Scientist: The surface this nanobody covers combines a helix, a short stretch of strand and a loop of a YCII-related domain-containing protein from Agaricomycetes.

The target is: MSAASTADCAPKKHLFMVYAPDKTEEGTLARRLAVREQHLAASKPRHESGLTRVGGMFTTPEGVTSPDAPKHMLGSLMIYEAESIEQVKEIIENDIYYTSGVWDPARMVIAPFFTGHPI

The starting nanobody is: QVQLQESGGGLVQAGGSLRLSCAAAGRTSSIWLIGWFRQAPGKEREFVGTMYWGDGRTYYADSVKGRFIISRDNAKNTVYLQMNSLKPEDTAVYYCAAEVITGGTPSGYDYWGQGTQVTVSS

Predicted complex (target, then binder):
């Protein structure tokens, strides 16, 4: 109904960061690995469209001590370019890592993100 | 580039054992994960287990844990899947797959073998 919708055709988008640590319970890494292919396949269209500006895993520090150092996965980090935080929350809550119990909702952080440099 | 070739599939009776091999060639130093997947007719491809290339740690799907063992022969760049206590539901084409270290976002397993058939008869 708003006449402003025709004058502001381009949707406003914002950056949001998601810090999504994995649960620390035994068996969590095996569960992450078991559903990882499905997670990555579902994430790929969002990377390709630019909705996911940054997406990856984070690891223990020894993961960068040599090229073949083991990458012990501790969780996920994403930066989304989305219209609202509610859109980001919906993406996260429907992710197989969330629904299968890989990510820890109690430690998760979803917040607007402002950077001094383009990403 | 990494090239993977599975071998060792065949027909085995329930309760039996079989060992699959996955020979890796090419730039194998770039591999960080090597894993086994399987696909039964009419079903989606299913994770079986994986090994961290650098330290040899292994992780398994619940359906095979305690029965299947992934191991590696570093001298031959070969990974094995030892399958014990086989059941008819283990019947599938088994694939090995490798993910390589690249800059940027992990994209999943980059290289796949052509598969080897395992048939478990009751």
């Amino acid at each position: 109904m708003s006449a402003a919708s025709t004058a502001d055709c381009a949707p406003k988008k914002h950056l949001f960061m998601v810090y999504a640590p994995d649960k620390t319970e035994e068996g969590t890494l095996a569960r992450r690995l078991a559903v990882r292919e499905q997670h990555l396949a579902a994430s790929k269209p969002r990377h390709e469209s630019g909705l996911t500006r940054v997406g990856g895993m984070f690891t223990t520090p020894e993961g960068v001590t040599s090229p073949d150092a083991p990458k012990h996965m501790l969780g996920s980090l994403m930066i989304y370019e989305a219209e609202s935080i509610e859109q980001v929350k919906e993406i996260i809550e429907n992710d197989i890592y969330y629904t299968s119990g890989v990510w820890d909702p109690a430690r998760m952080v979803i917040a607007p993100f402002f950077t001094g440099h383009p990403i | 580039q990494v090239q993977l070739q599975e071998s060792g599939g065949g027909l085995v009776q329930a309760g039996g054992s079989l060992r699959l091999s996955c020979a890796a060639a090419g730039r194998t130093s770039s591999i960080w994960l090597i894993g086994w997947f399987r696909q039964a007719p009419g079903k989606e491809r299913e994770f079986v287990g994986t090994m961290y290339w650098g330290d040899g740690r292994t992780y398994y799907a619940d359906s095979v844990k305690g029965r299947f063992i992934i191991s590696r022969d570093n001298a031959k760049n070969t990974v094995y899947l030892q399958m014990n206590s086989l059941k008819p539901e283990d019947t599938a084409v088994y694939y090995c797959a490798a993910e390589v270290i690249t800059g940027g976002t992990p994209s999943g397993y980059d290289y796949w073998g052509q598969g080897t058939q395992v048939t478990v008869s009751s």

Colleague: Every structure and binding outcome here is computed rather than measured. Numbering runs sequentially along each chain, not by an antibody scheme. Each candidate is built on, and compared with, the best design so far, the incumbent.

Scientist: The binder's Tyr52, in CDR2, lies against target Pro70, Lys71 and His72 and hydrogen-bonds to the Lys71 backbone. With tryptophan in its place, how well does the nanobody bind?

Colleague: Probably far less well. No reliable pose emerges; the larger ring may not fit beside this loop.

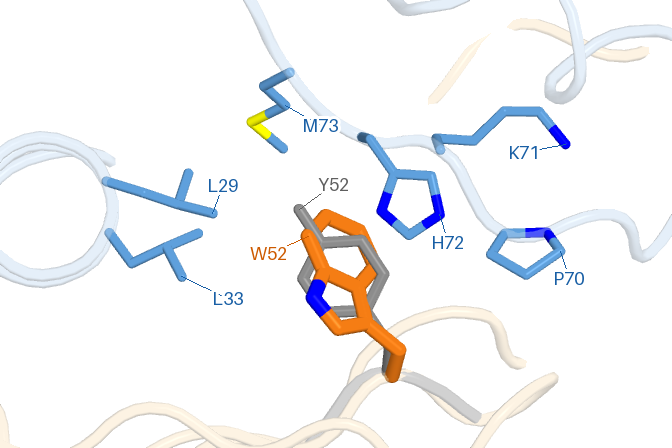
Tryptophan (orange) in place of Tyr52 (gray), with target Pro70, Lys71 and His72 (blue). The close-ups each come from a single predicted structure, whose polar contacts are dashed; a bond that most other predictions lack is treated as absent in the text.

Scientist: Does valine in place of Tyr52 make a stronger binder?

Colleague: No, it is predicted to be far weaker, again without a dependable pose. With both larger and smaller replacements failing, tyrosine's shape and hydrogen bond seem important.

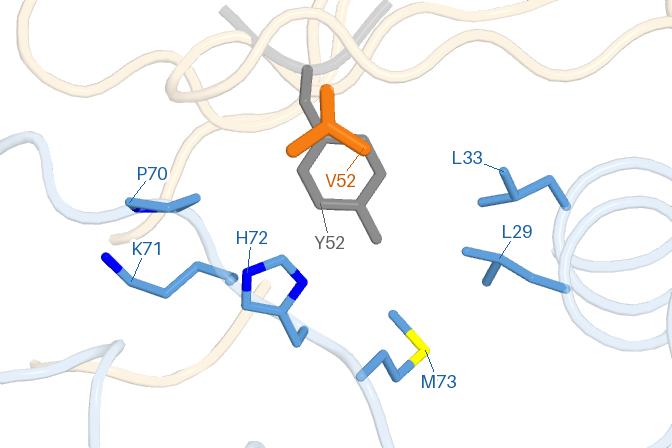
Valine in place of Tyr52, with target Pro70, Lys71 and His72.

Scientist: Thr50, in CDR2, touches target Leu33. Does glutamine in its place bind more tightly?

Colleague: No, far less tightly in the prediction, with no trustworthy pose. The longer polar chain may crowd that leucine.

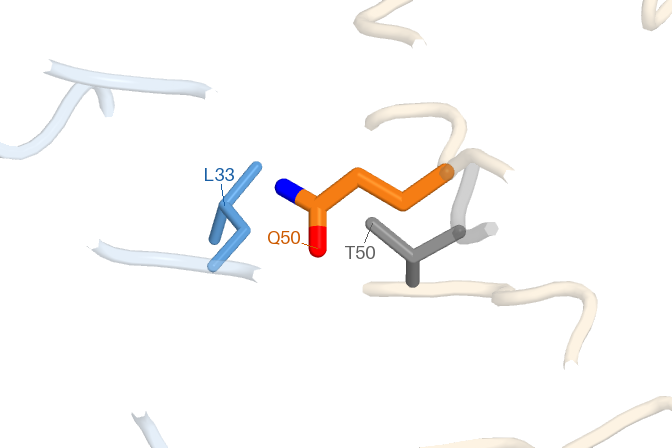
Glutamine in place of Thr50, with target Leu33.

Scientist: Gly108, in CDR3, only grazes target Arg36 and Leu40. True or false: methionine in its place would cost binding.

Colleague: True, a large loss is predicted. The pose is uncertain, but there may be no room for a side chain.

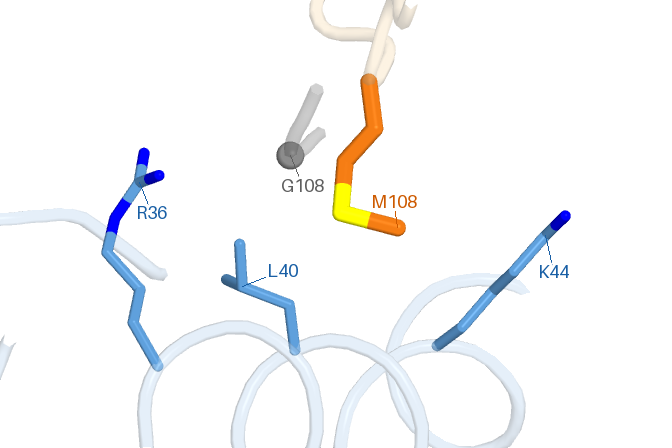
Methionine in place of Gly108, overlaid on the earlier pose, with target Arg36, Leu40 and Lys44.

Scientist: How would you describe the impact of glutamate in place of Gly108?

Colleague: Strongly negative, most likely, with no convincing pose despite the opposite charge of target Arg36 nearby. Glycine's smallness or backbone freedom may be what counts.

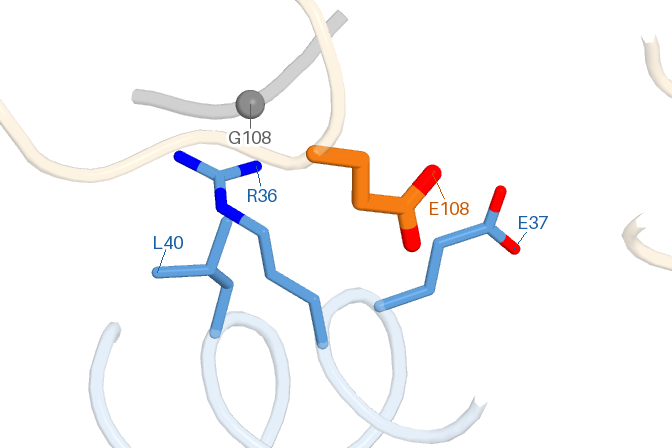
Glutamate in place of Gly108, with target Arg36, Glu37 and Leu40.

Scientist: Tyr109, in CDR3, just brushes target Arg36. Is phenylalanine in its place worse?

Colleague: Yes, predicted binding is worse. The ring still skims Arg36; elsewhere, binder Lys65 gains a salt bridge to target Glu26, and binder Tyr59 loses target Leu33. The local contacts don't explain the decline.

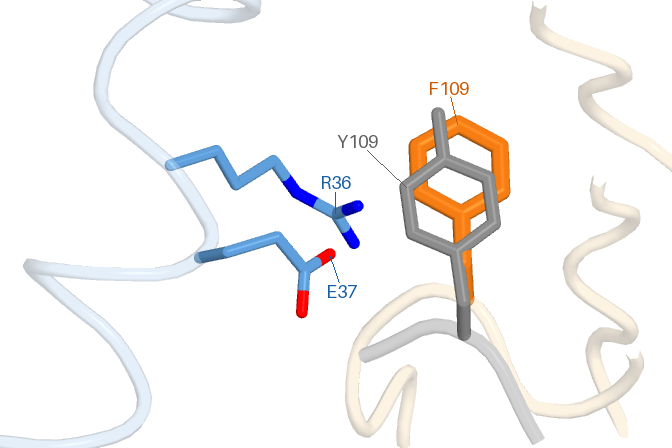
Phenylalanine in place of Tyr109, with target Arg36 and Glu37.

Scientist: Tyr59, in CDR2, rests on target Leu29, Ala30 and Leu33. How well does phenylalanine in its place bind?

Colleague: Probably about as well, so the incumbent stays. The same helix contacts persist, suggesting the hydroxyl adds little.

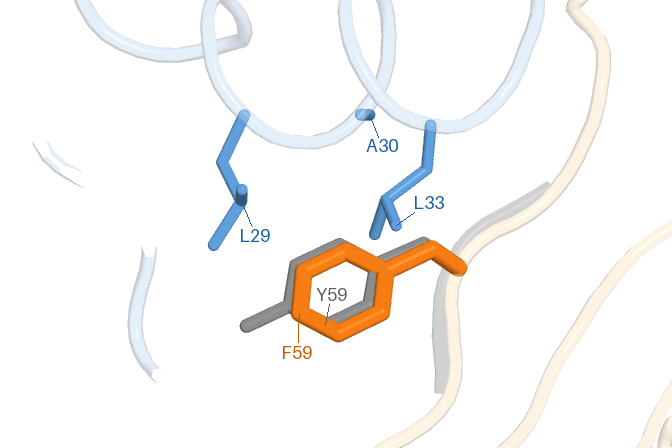
Phenylalanine in place of Tyr59, with target Leu29, Ala30 and Leu33.

Scientist: Pro106, in CDR3, contacts target Met57. Is a candidate with phenylalanine in its place stronger?

Colleague: Yes, it is predicted to be stronger and becomes the incumbent. The ring meets target Gly56 as well as Met57, plausibly burying more of the strand.

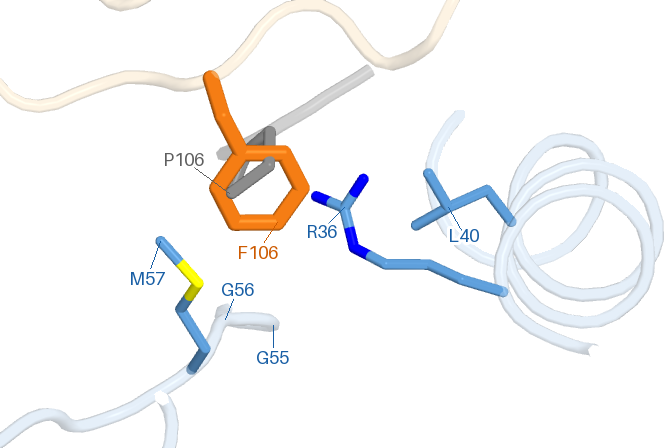
Phenylalanine in place of Pro106, with target Leu40, Gly56 and Met57.

Scientist: Glu99, in CDR3, forms a salt bridge with target Arg36. Does aspartate in its place bind more tightly?

Colleague: Yes, more tightly as modelled, and this substitution is carried forward too. The bridge survives, while binder Trp32 gains contact with target Arg36, and binder Tyr109 with target Glu37. Binder Asp55 loses a hydrogen bond to target His72. The shorter acid may let the helix settle closer.

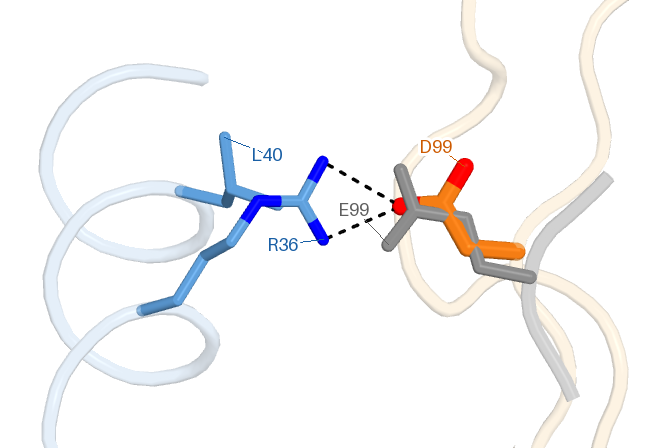
Aspartate in place of Glu99, with target Arg36 and Leu40.

Scientist: Trp32, in CDR1, now touches target Arg36, Met57, Lys71 and Met73. Would isoleucine in its place cost binding?

Colleague: Yes, a loss is expected. Isoleucine keeps only Lys71, apparently too small to span helix, strand and loop as the broad indole does.

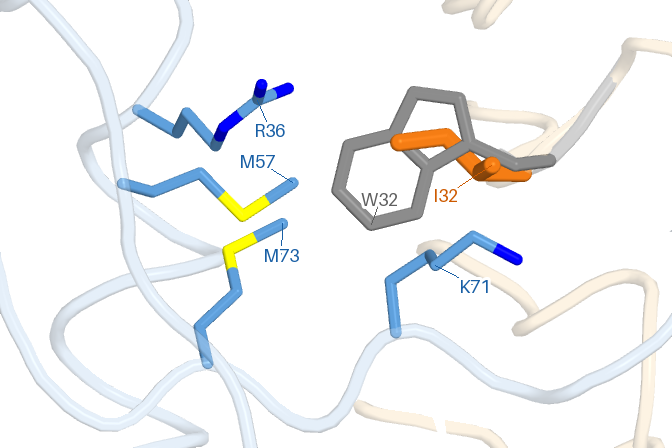
Isoleucine in place of Trp32, with target Arg36, Met57, Lys71 and Met73.

Scientist: Binder Tyr109 now leans on target Glu37. What is the impact of tryptophan in its place?

Colleague: Negligible, most likely, so tyrosine stays. Tryptophan keeps the Glu37 contact, though binder Trp32 loses target Arg36. The extra ring area seems to bring no net benefit.

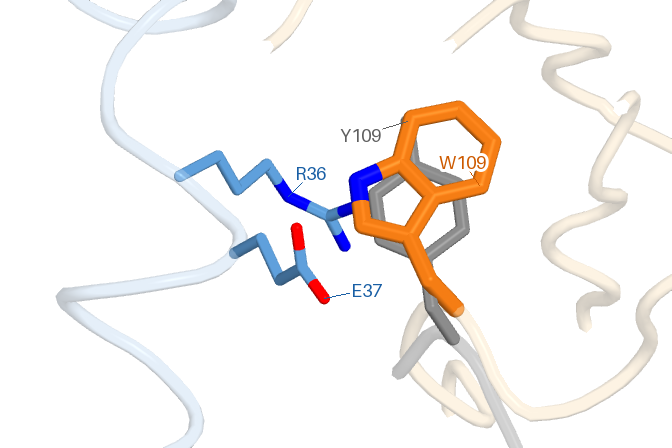
Tryptophan in place of Tyr109, with target Arg36 and Glu37.

Scientist: Is arginine in place of binder Thr50, which touches target Leu33, worse?

Colleague: Yes, far worse by prediction, with no credible pose. Like glutamine, arginine is long and polar, probably a poor fit in a snug spot against leucine.

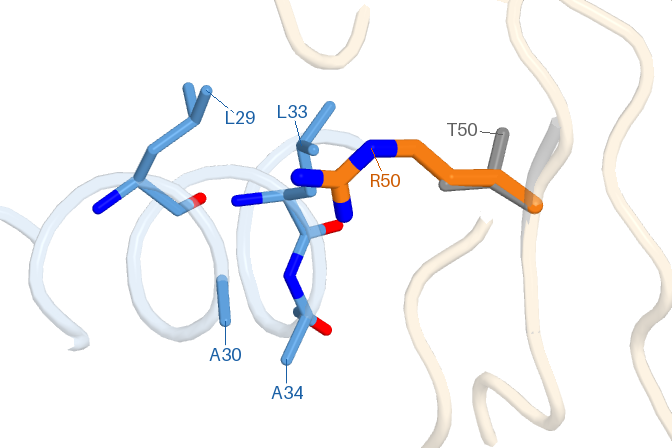
Arginine in place of Thr50, overlaid on the earlier pose, with target Ala30, Leu33 and Ala34.

Scientist: The binder's own Leu33, in CDR1, meets the target's Leu33. With aspartate in place of the binder's leucine, how well does it bind?

Colleague: Probably far less well. The complex cannot be placed reliably; burying a charge against a hydrophobic side chain is presumably costly.

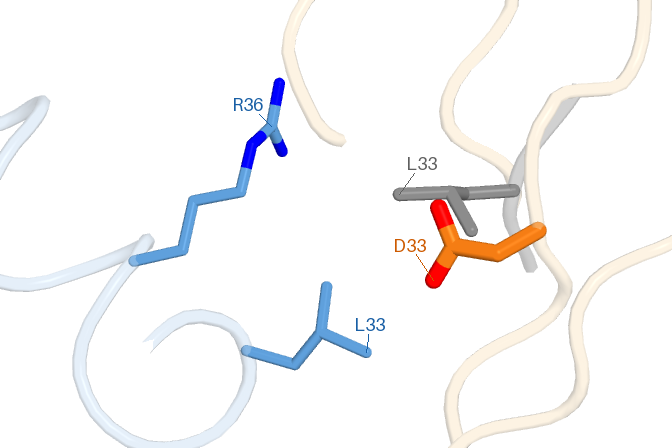
Aspartate in place of binder Leu33, with target Leu33 and Arg36.

Scientist: Is arginine in place of binder Tyr59, over target Leu29, Ala30 and Leu33, stronger?

Colleague: No, it is computed to be weaker. Arginine retains only Leu33, and binder Tyr52 stops packing against target Lys71. A flexible charged chain likely covers this nonpolar patch less well than a ring.

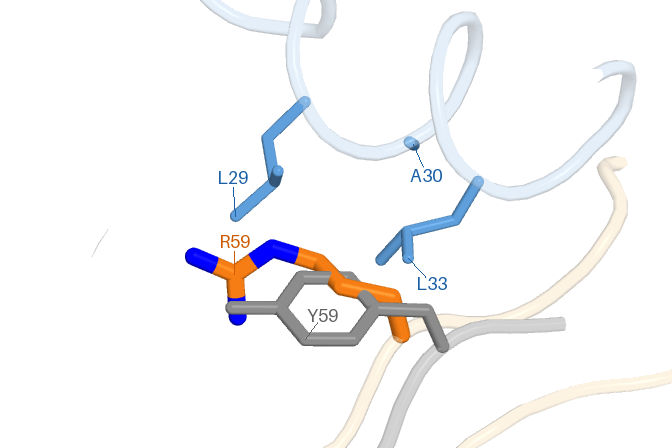
Arginine in place of Tyr59, with target Leu29, Ala30 and Leu33.

Scientist: Binder Asp99 pairs with target Arg36. Does tyrosine in its place bind more tightly?

Colleague: No, far less tightly as modelled. Tyrosine touches Arg36 without a salt bridge, and the pose shifts. The hydrogen bond to the target's Lys71 backbone passes from binder Tyr52 to Trp32. Binder Phe47 and Tyr52 gain target Ala30 and Leu29 respectively, while binder Trp32 and Phe37 lose target Arg36 and Glu37. The compact charge pair may hold the interface in register.

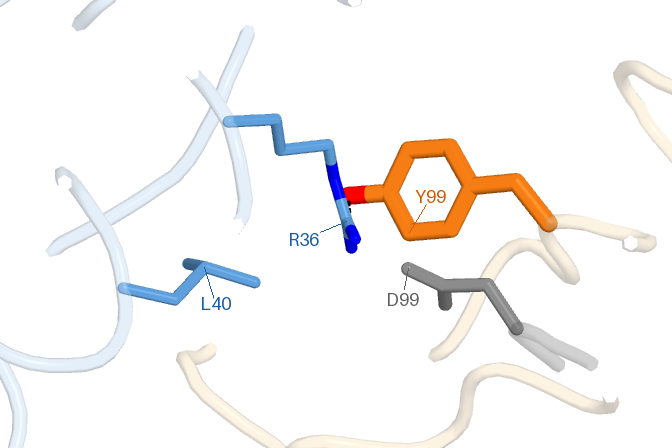
Tyrosine in place of Asp99, with target Arg36 and Leu40.

Scientist: In the incumbent, Phe106 covers target Leu40, Gly56 and Met57. True or false: tryptophan in its place would cost binding.

Colleague: True, and the predicted loss is large. Tryptophan holds only Met57, although binder Arg57 gains contact with target His72. The site seems to suit phenylalanine's size, with proline covering too little and tryptophan too bulky to seat.

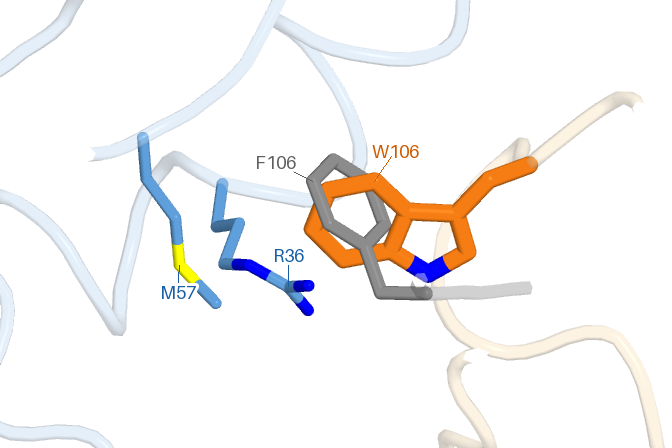
Tryptophan in place of Phe106, with the old binder overlaid on the new pose, beside target Arg36 and Met57.

Scientist: What is the impact of lysine in place of binder Tyr59, on that patch of target Leu29, Ala30 and Leu33?

Colleague: Negative, most likely. Lysine reaches Ala30 and Leu33 but misses Leu29, and binder Tyr52 again loses its packing against target Lys71. As with arginine, a charged chain appears a poor stand-in for the ring.

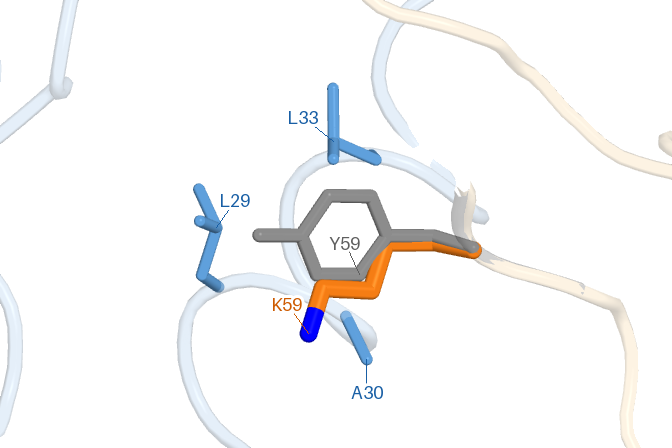
Lysine in place of Tyr59, with target Leu29, Ala30 and Leu33.

Scientist: On the current incumbent, is phenylalanine in place of that same Tyr59 worse?

Colleague: No, they are predicted to be comparable, and tyrosine stays. Phenylalanine keeps target Leu29, Ala30 and Leu33, again suggesting that the ring does the work.

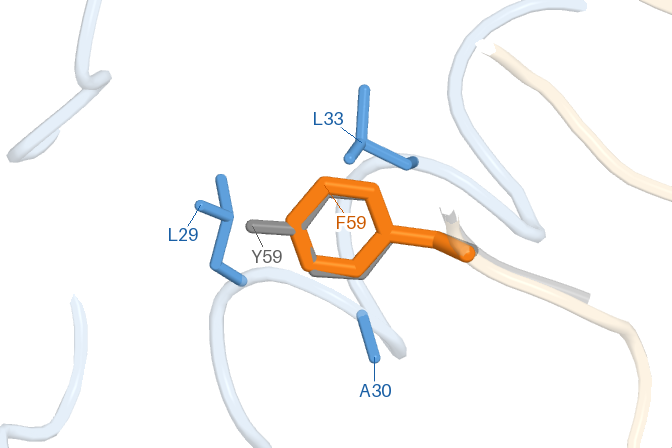
Phenylalanine in place of Tyr59, with target Leu29, Ala30 and Leu33.

Scientist: Which design is best overall?

Colleague: The one with phenylalanine in place of Pro106 and aspartate in place of Glu99, predicted to bind far better than the start.

Its sequence is: QVQLQESGGGLVQAGGSLRLSCAAAGRTSSIWLIGWFRQAPGKEREFVGTMYWGDGRTYYADSVKGRFIISRDNAKNTVYLQMNSLKPEDTAVYYCAADVITGGTFSGYDYWGQGTQVTVSS

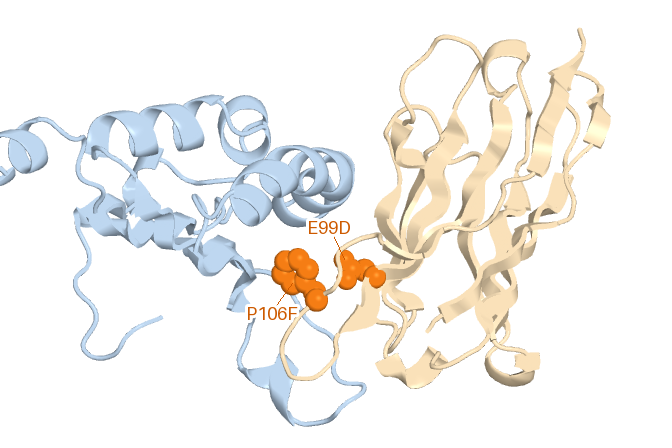
The final complex, with the target pale blue, the binder pale orange and the changed side chains, Asp99 and Phe106, as orange spheres.

Scientist: What does this target want from a binder?

Colleague: The predictions favor closely fitted nonpolar packing around a short salt bridge, from binder Asp99 to target Arg36. Binder Trp32 spans helix, strand and loop, Tyr52 holds the loop's backbone, and Phe106 covers target Leu40, Gly56 and Met57. Around target Leu33, they favor leucine at binder position 33, compact threonine at 50, and tyrosine or phenylalanine at 59. The framework also meets the helix, including a salt bridge from binder Arg45 to target Glu37, though no candidate tests those positions.

On the binder, the predictions argue against long polar chains at 50, an acid at 33, positive charges at 59, a smaller side chain at 32, and replacing Tyr52 or Gly108. Position 109 tolerates tryptophan, but bulk alone is no guide: the larger rings fare badly at 52 and 106, as does tyrosine at 99.